Substitutions in a nanobody against Providencia YciN

The target was protein YciN from Providencia, or possibly one domain of it. Its sequence: MQDNIQYITKDKLIEKANKIIQEHDDFIHGMFVDSVEQHRDTLVFKGEFFLDANGIPTTKSTAAFNMYKHLSHILSAQFHLK

The starting binder was a 122-residue nanobody (VHH): QVQLVETGGGLVQAGGSLRLSCAASGNIYIFVFMGWYRQAPGKQRELVAAISIDGFTFYADSVQGRFTISRDNAKNAVYLQMNSLTPEDTAVYFCNASEENDDDDDELYQYWGQGTQVTVSS

This is the structural model for those sequences.
Amino acid sequence: MQDNIQYITKDKLIEKANKIIQEHDDFIHGMFVDSVEQHRDTLVFKGEFFLDANGIPTTKSTAAFNMYKHLSHILSAQFHLK
Amino acid sequence: QVQLVETGGGLVQAGGSLRLSCAASGNIYIFVFMGWYRQAPGKQRELVAAISIDGFTFYADSVQGRFTISRDNAKNAVYLQMNSLTPEDTAVYFCNASEENDDDDDELYQYWGQGTQVTVSS
Repeated sequence: MQDNIQYITKDKLIEKANKIIQEHDDFIHGMFVDSVEQHRDTLVFKGEFFLDANGIPTTKSTAAFNMYKHLSHILSAQFHLK
Repeated sequence: QVQLVETGGGLVQAGGSLRLSCAASGNIYIFVFMGWYRQAPGKQRELVAAISIDGFTFYADSVQGRFTISRDNAKNAVYLQMNSLTPEDTAVYFCNASEENDDDDDELYQYWGQGTQVTVSS
């Protein structure tokens, strides 16, 4: 399906993902990713989820999840973890 | 209006497995997050696992690799498969669901089940 996919290290991919987050119109202060895993052809990012003191999701959690799904969509088309 | 009903709790031997289920009744909305929390005697309620409407999962460190959360959006249901149980997993397990608040962008509406007892004997 995808030609010319680039193989990349985990650290480099996280760095690229966080740059995209910081430049995105939907950026929220404190939003970041700190891990990524390869599940077949899909990259799955994880990071700050904005859970409250009781571990319950907030409206910022929705924004974070939507951003990390966006990263998965765009970066899985270009990269594969080594 | 919205009621969350947990099932599947019970008594199990250490090393065993249980599957918890929770279904919402009283509306047809799909919740943006559903999850499981637990409270052992004398302790504060803690997150066990949560899952977003699109299947993104989050686990407490203490259950990572042993528990699996999943959801069925068509049934408004969430499930917790608990494997390799230890006595330290003994607690009341609560189902939780979060709904967007159209009038307030700061917080989600929270719905809680009544809890189901899980007891792991050694």

Both chains are numbered sequentially, without an antibody numbering scheme. All structures and binding changes here are computational predictions, not observations.

The site spanned a strand (V44 to K46), a loop (F49 to T58) and a helical stretch (T59 to K69). At the start, the binder's CDR2 lay against target F49, L51, F65 and K69, and its F33, in CDR1, met target P57, S61 and T62. Its framework residues Y37 and W112, together with CDR3, covered target G55 to T59. Each mutant was made from the incumbent, the best design so far, and compared with it.

Mutant 1. With D54P and T57V in CDR2, the nanobody was expected to be a much weaker binder. Binder D54 had rested on target F65 and K69 and formed a salt bridge with the lysine, while binder T57 only grazed target K46. The mutant could not be placed reliably. Proline removes the charge and constrains the backbone, either of which may have mattered.

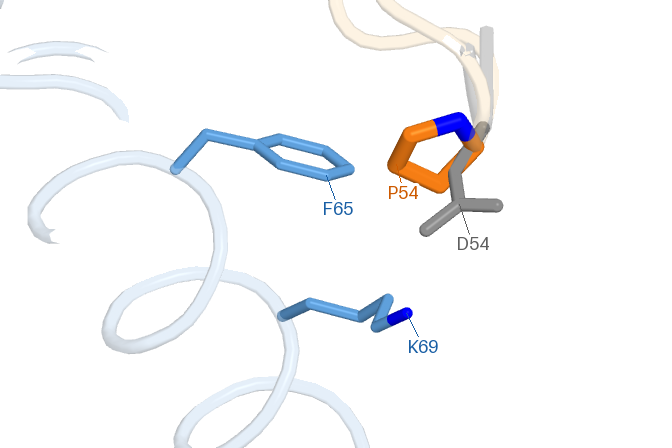
D54P laid onto the earlier design's pose near target F65 and K69, with the old side chain gray, the new one orange and target residues blue. Each close-up shows one of several predicted models, with close polar atoms joined by dashes; the text goes by what most predictions agree on, which may be fewer bonds.

Mutant 2. S52G and F56I, also in CDR2, gave what was expected to be a weaker binder. Binder S52 had touched target F65, and binder F56 had lain against F49 and F65. No dependable pose emerged, so a more flexible loop or a poorly fitting branched side chain were only possible explanations.

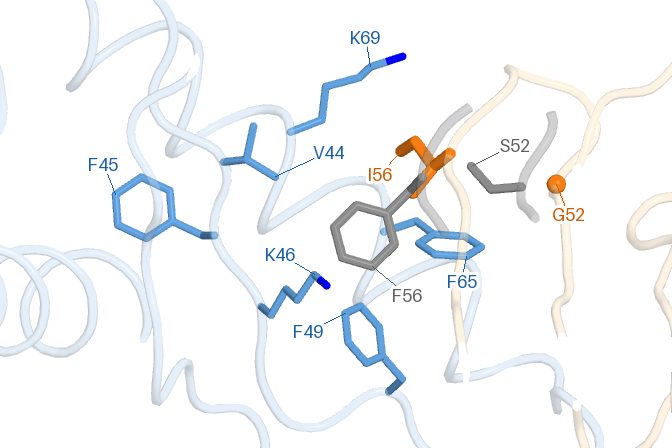
F56I and S52G near target F49, F65 and K69.

Mutant 3. D106N and L108Y in CDR3 were expected to make a far weaker binder. Binder D106 had only brushed target T59, but L108 had covered target P57, T58 and T59. The new binding geometry was uncertain. Tyrosine may have been too bulky for the leucine's place, though it was not tested alone.

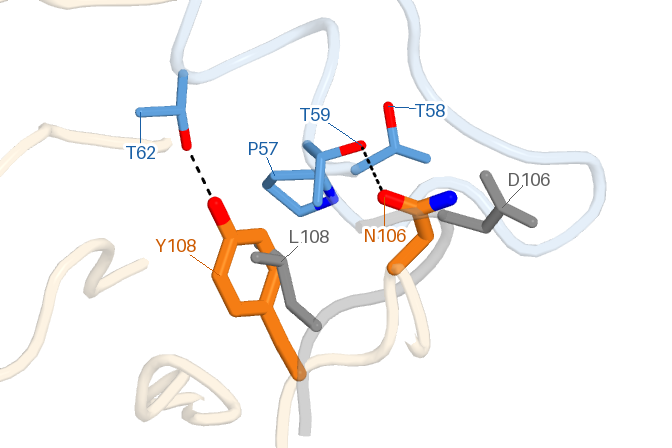
L108Y and D106N near target P57, T58 and T59.

Mutant 4. The CDR2 pair S52D and F56L was expected to yield a much stronger binder. Binder D52 kept the serine's contact with target F65 and added a salt bridge to K69, joining D54 at that positive charge. L56 stayed on target F65 but left F49, which now met binder F33 and A50, while framework L47 reached target L51. Better charge pairing and a closer fit around the smaller leucine could both have contributed. This mutant became the incumbent.

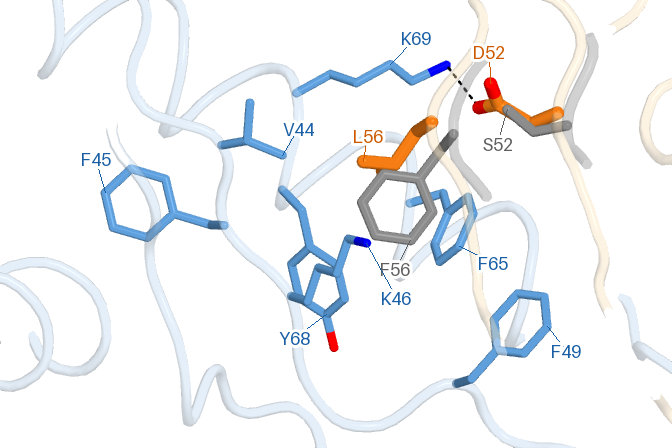
F56L and S52D near target F49, F65 and K69.

Mutant 5. After T57Q and Y59H, a weaker binder was expected. In the incumbent, binder T57 hydrogen-bonded to target K46 through both backbone and side chain, whereas Q57 hardly reached it. Binder Y59 had skimmed K46, and H59 made no lasting contact. The lost hydrogen bonds seemed the likelier cause.

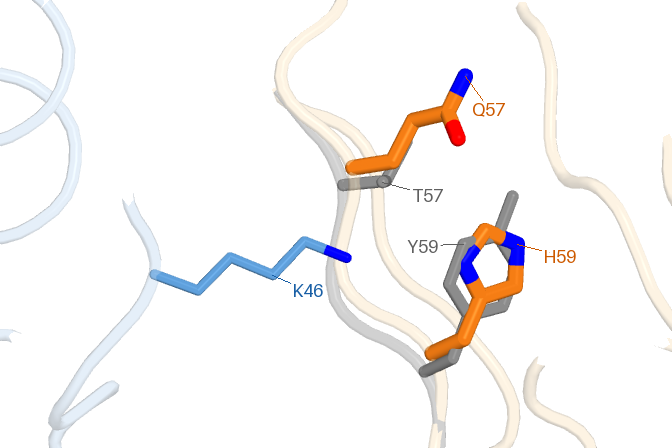
T57Q and Y59H near target K46.

Mutant 6. The mutant carrying F33Y and F58L was expected to be a weaker binder. Binder F33 had nestled among target F49, P57, S61, T62 and F65. Tyrosine gained hydrogen bonds to S61 and T62 but lost F49. L58, in CDR2, kept target F49 and L51 and added F65. Elsewhere, binder L47 and A50 lost their contacts and D105 its backbone hydrogen bond to target T59. The new polar bonds apparently did not make up for the disturbed fit.

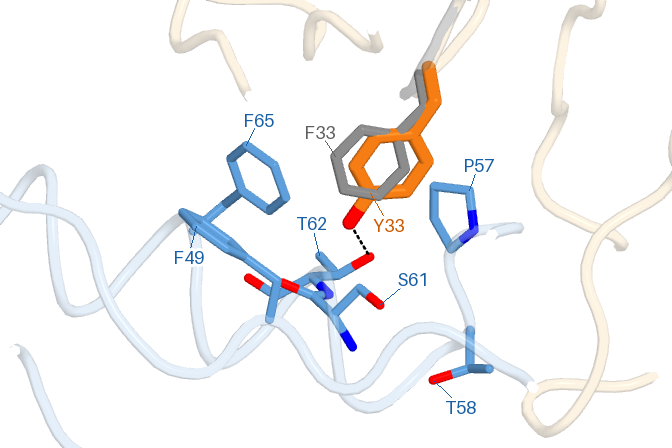
F33Y among target F49, P57, S61, T62 and F65.

Mutant 7. Pairing F58L with D105F left the expected binding strength about unchanged. Leucine covered target F49 and L51 as phenylalanine had. In CDR3, F105 gave up the backbone hydrogen bond to target T59 and only brushed it. The contacts that binder F33, L47 and A50 had gained in mutant 4 disappeared, seemingly at little net cost. This result pointed toward F33Y as the problem in mutant 6, without proving it. The incumbent stayed.

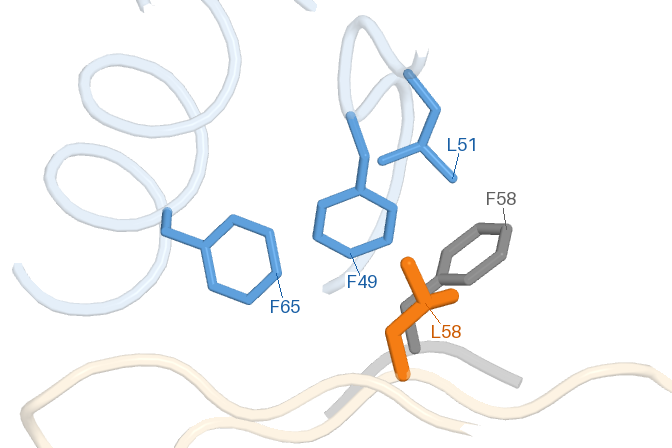
F58L near target F49, L51 and F65.

Mutant 8. F58I with D106L was expected to bind about as well as the incumbent, and did not replace it. Binder I58 lay against target F49, L51 and F65. L106 preserved the backbone-to-backbone hydrogen bond that D106 now made with target T59, an interaction that needs no particular side chain, and added further backbone bonding to it. The mutant 4 gains at binder F33, L47 and A50 were again absent.

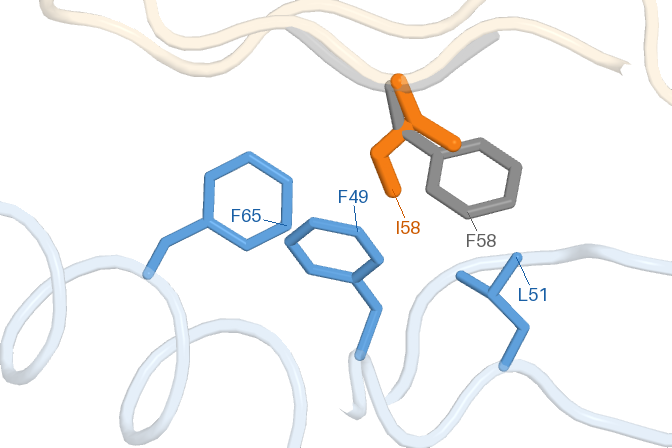
F58I near target F49, L51 and F65.

Mutant 9. D54Q and F58Y produced what was expected to be a far weaker binder. Glutamine could not reproduce the salt bridge from binder D54 to target K69, and tyrosine added a hydroxyl to the ring that had faced nonpolar target F49 and L51. Either could have hurt, and no trustworthy pose was available to distinguish them.

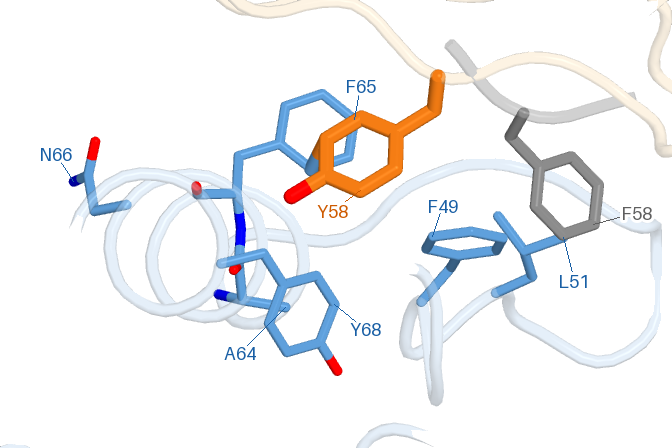
F58Y near target F49, L51 and F65.

Mutant 10. With F33L and D52N, the expectation was a much weaker binder. Position 33 lost the broad ring that had bridged the target's loop and helix, and binder position 52 lost the charge that had paired with target K69. The complex was too uncertain to show what took their place.

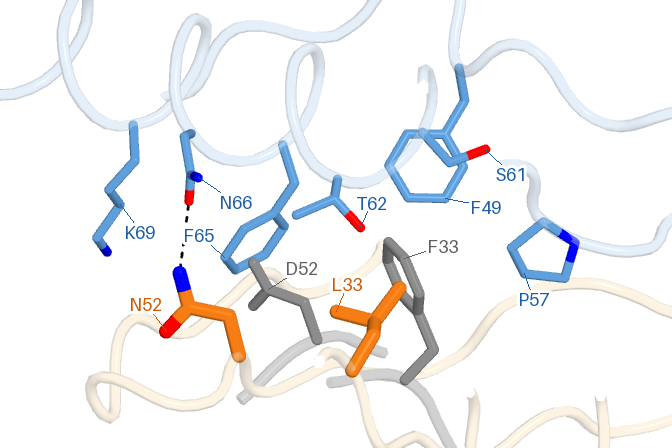
F33L and D52N near target F49, P57, T62, F65 and K69.

Mutant 11. D54M plus D105W was expected to be a far weaker binder, and its placement was unresolved. Methionine could form no salt bridge with target K69, and tryptophan added bulk where binder D105 had bonded to target T59 through its backbone. Since mutant 7 had tolerated an aromatic at 105, suspicion fell more on position 54.

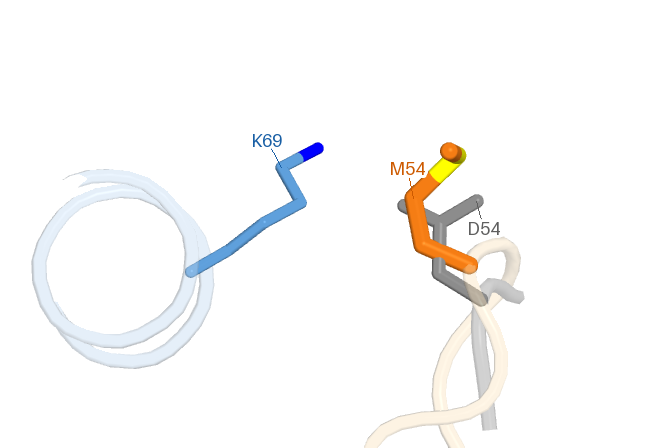
D54M beside target K69.

Mutant 12. For L56M and F58H, the expected binder was neither stronger nor weaker to any clear degree. The longer M56 extended from target F65 to Y68 and K69, while H58 held target F49 but lost L51. A gain and a loss may have cancelled, or both may have been minor. Neither substitution was carried forward.

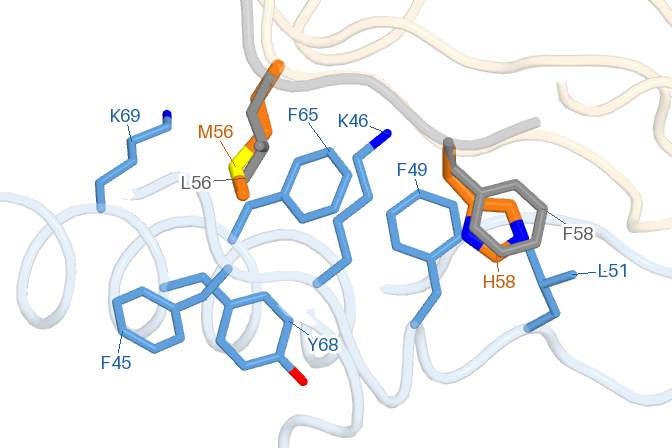
L56M and F58H near target F49, L51, F65, Y68 and K69.

Mutant 13. Introducing D52L and D54Y was expected to give a much weaker binder. Both binder aspartates had been salt-bridged to target K69, and their replacements were larger and uncharged. No reliable complex was obtained, but the result suggested that hydrophobic bulk near target F65 could not stand in for charge pairing.

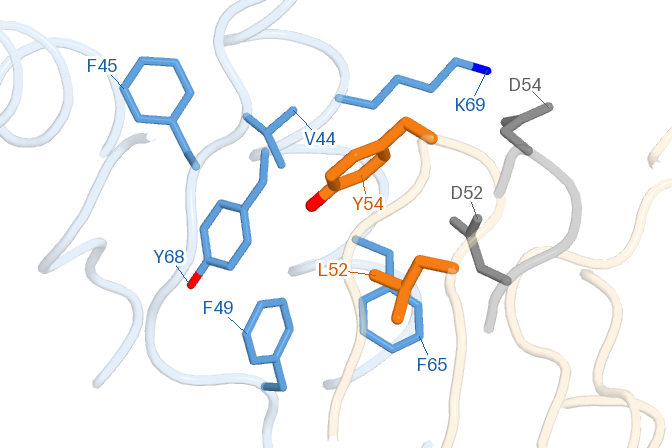
D52L and D54Y near target F65, Y68 and K69.

Mutant 14. T57G together with D106T made for an expected weaker binder. G57 retained the backbone hydrogen bond to target K46 but had no side chain to supply the other. Binder T106 still bonded to target T59, though no longer backbone to backbone, and the mutant 4 gains at binder F33, L47 and A50 lapsed. Poorer hydrogen bonding in either loop could have accounted for the decline.

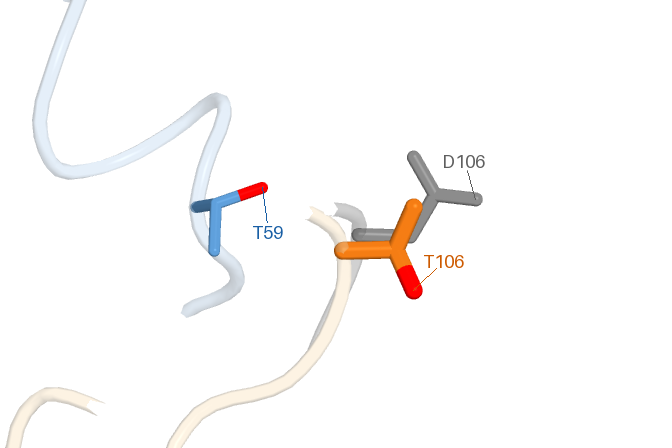
D106T beside target T59.

Mutant 15. The combination of D52N and F58K was expected to be a far weaker binder. Binder N52 still touched target F65 but had no salt bridge to K69. K58 kept contact with target F49 and L51, placing a charged residue on a nonpolar patch. The mutant 4 gains at binder F33, L47 and A50 were missing too, but that had been tolerated in mutants 7 and 8, so the charge changes were the more plausible cause.

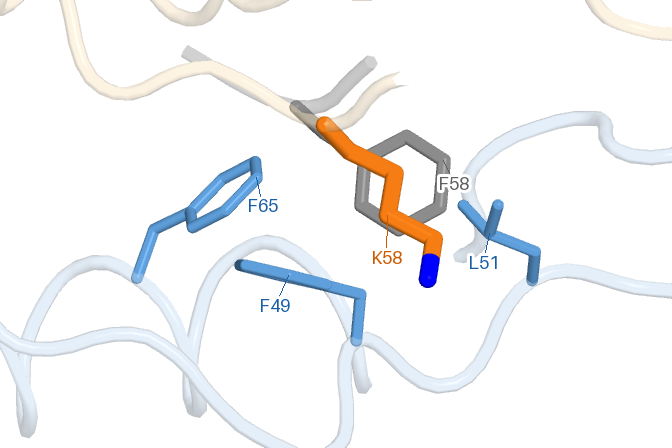
F58K near target F49, L51 and F65.

Mutant 16. D54G and S98I led to what was expected to be a much weaker binder. Glycine removed the side chain that had paired with target K69. In CDR3, isoleucine replaced a small serine that had just reached target P57. With the pose in doubt, crowding there could not be separated from the loss of charge.

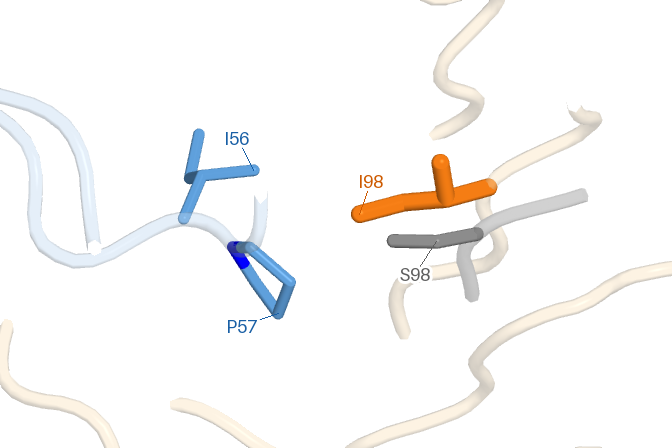
S98I near target I56 and P57.

Mutant 17. With Y59N and E107Y, the nanobody was expected to be a stronger binder. N59, in CDR2, gave up the tyrosine's marginal contact with target K46. In CDR3, E107 had grazed target T59, and Y107 lightly touched both that residue and the target's own D52. Removing a negative charge near that aspartate may have helped, but such faint contacts did not really explain the gain. This mutant became the incumbent.

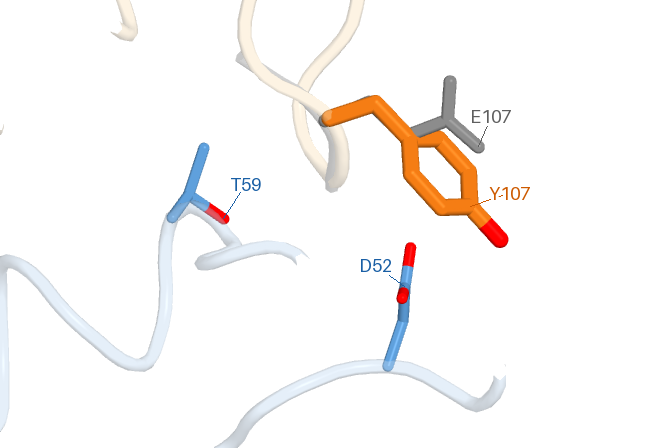
E107Y near target D52 and T59.

The best design overall was mutant 17, which carried S52D, F56L, Y59N and E107Y. It had a confidently modelled interface and was expected to be a much stronger binder than the start. Its sequence: QVQLVETGGGLVQAGGSLRLSCAASGNIYIFVFMGWYRQAPGKQRELVAAIDIDGLTFNADSVQGRFTISRDNAKNAVYLQMNSLTPEDTAVYFCNASEENDDDDDYLYQYWGQGTQVTVSS

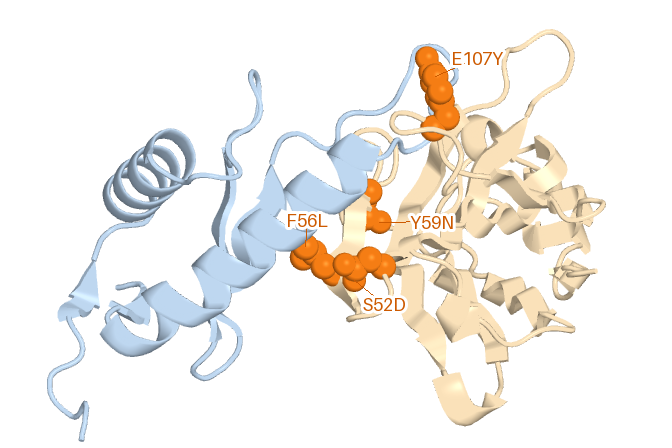
The final complex, with the target pale blue, the binder pale orange and side chains that differ from the start as orange spheres.

Substitutions always came in pairs, so preferences at single positions remained inferences. The predictions most consistently favored aspartates at binder positions 52 and 54, both paired with target K69. Every mutant that removed either was expected to be a far weaker binder.

Around target F49, L51 and F65, they favored nonpolar contact from binder F33, L47, A50, L56 and F58. Methionine appeared acceptable at 56, as did leucine, isoleucine or histidine at 58. Threonine was preferred at binder 57, where it hydrogen-bonded to target K46. Binder L108 covered target P57 to T59, while Y37, Q110 and W112 met target I56 and were never varied. Binder 105 and 106 held target T59 through their backbones and accepted some side-chain changes. At the edge, the predictions favored N59 and Y107 together.

Above all, the predictions argued against giving up the acidic pair. With less certainty, they also disfavored replacing binder F33 or T57, putting lysine or tyrosine at 58, and adding bulk at 98 or 108.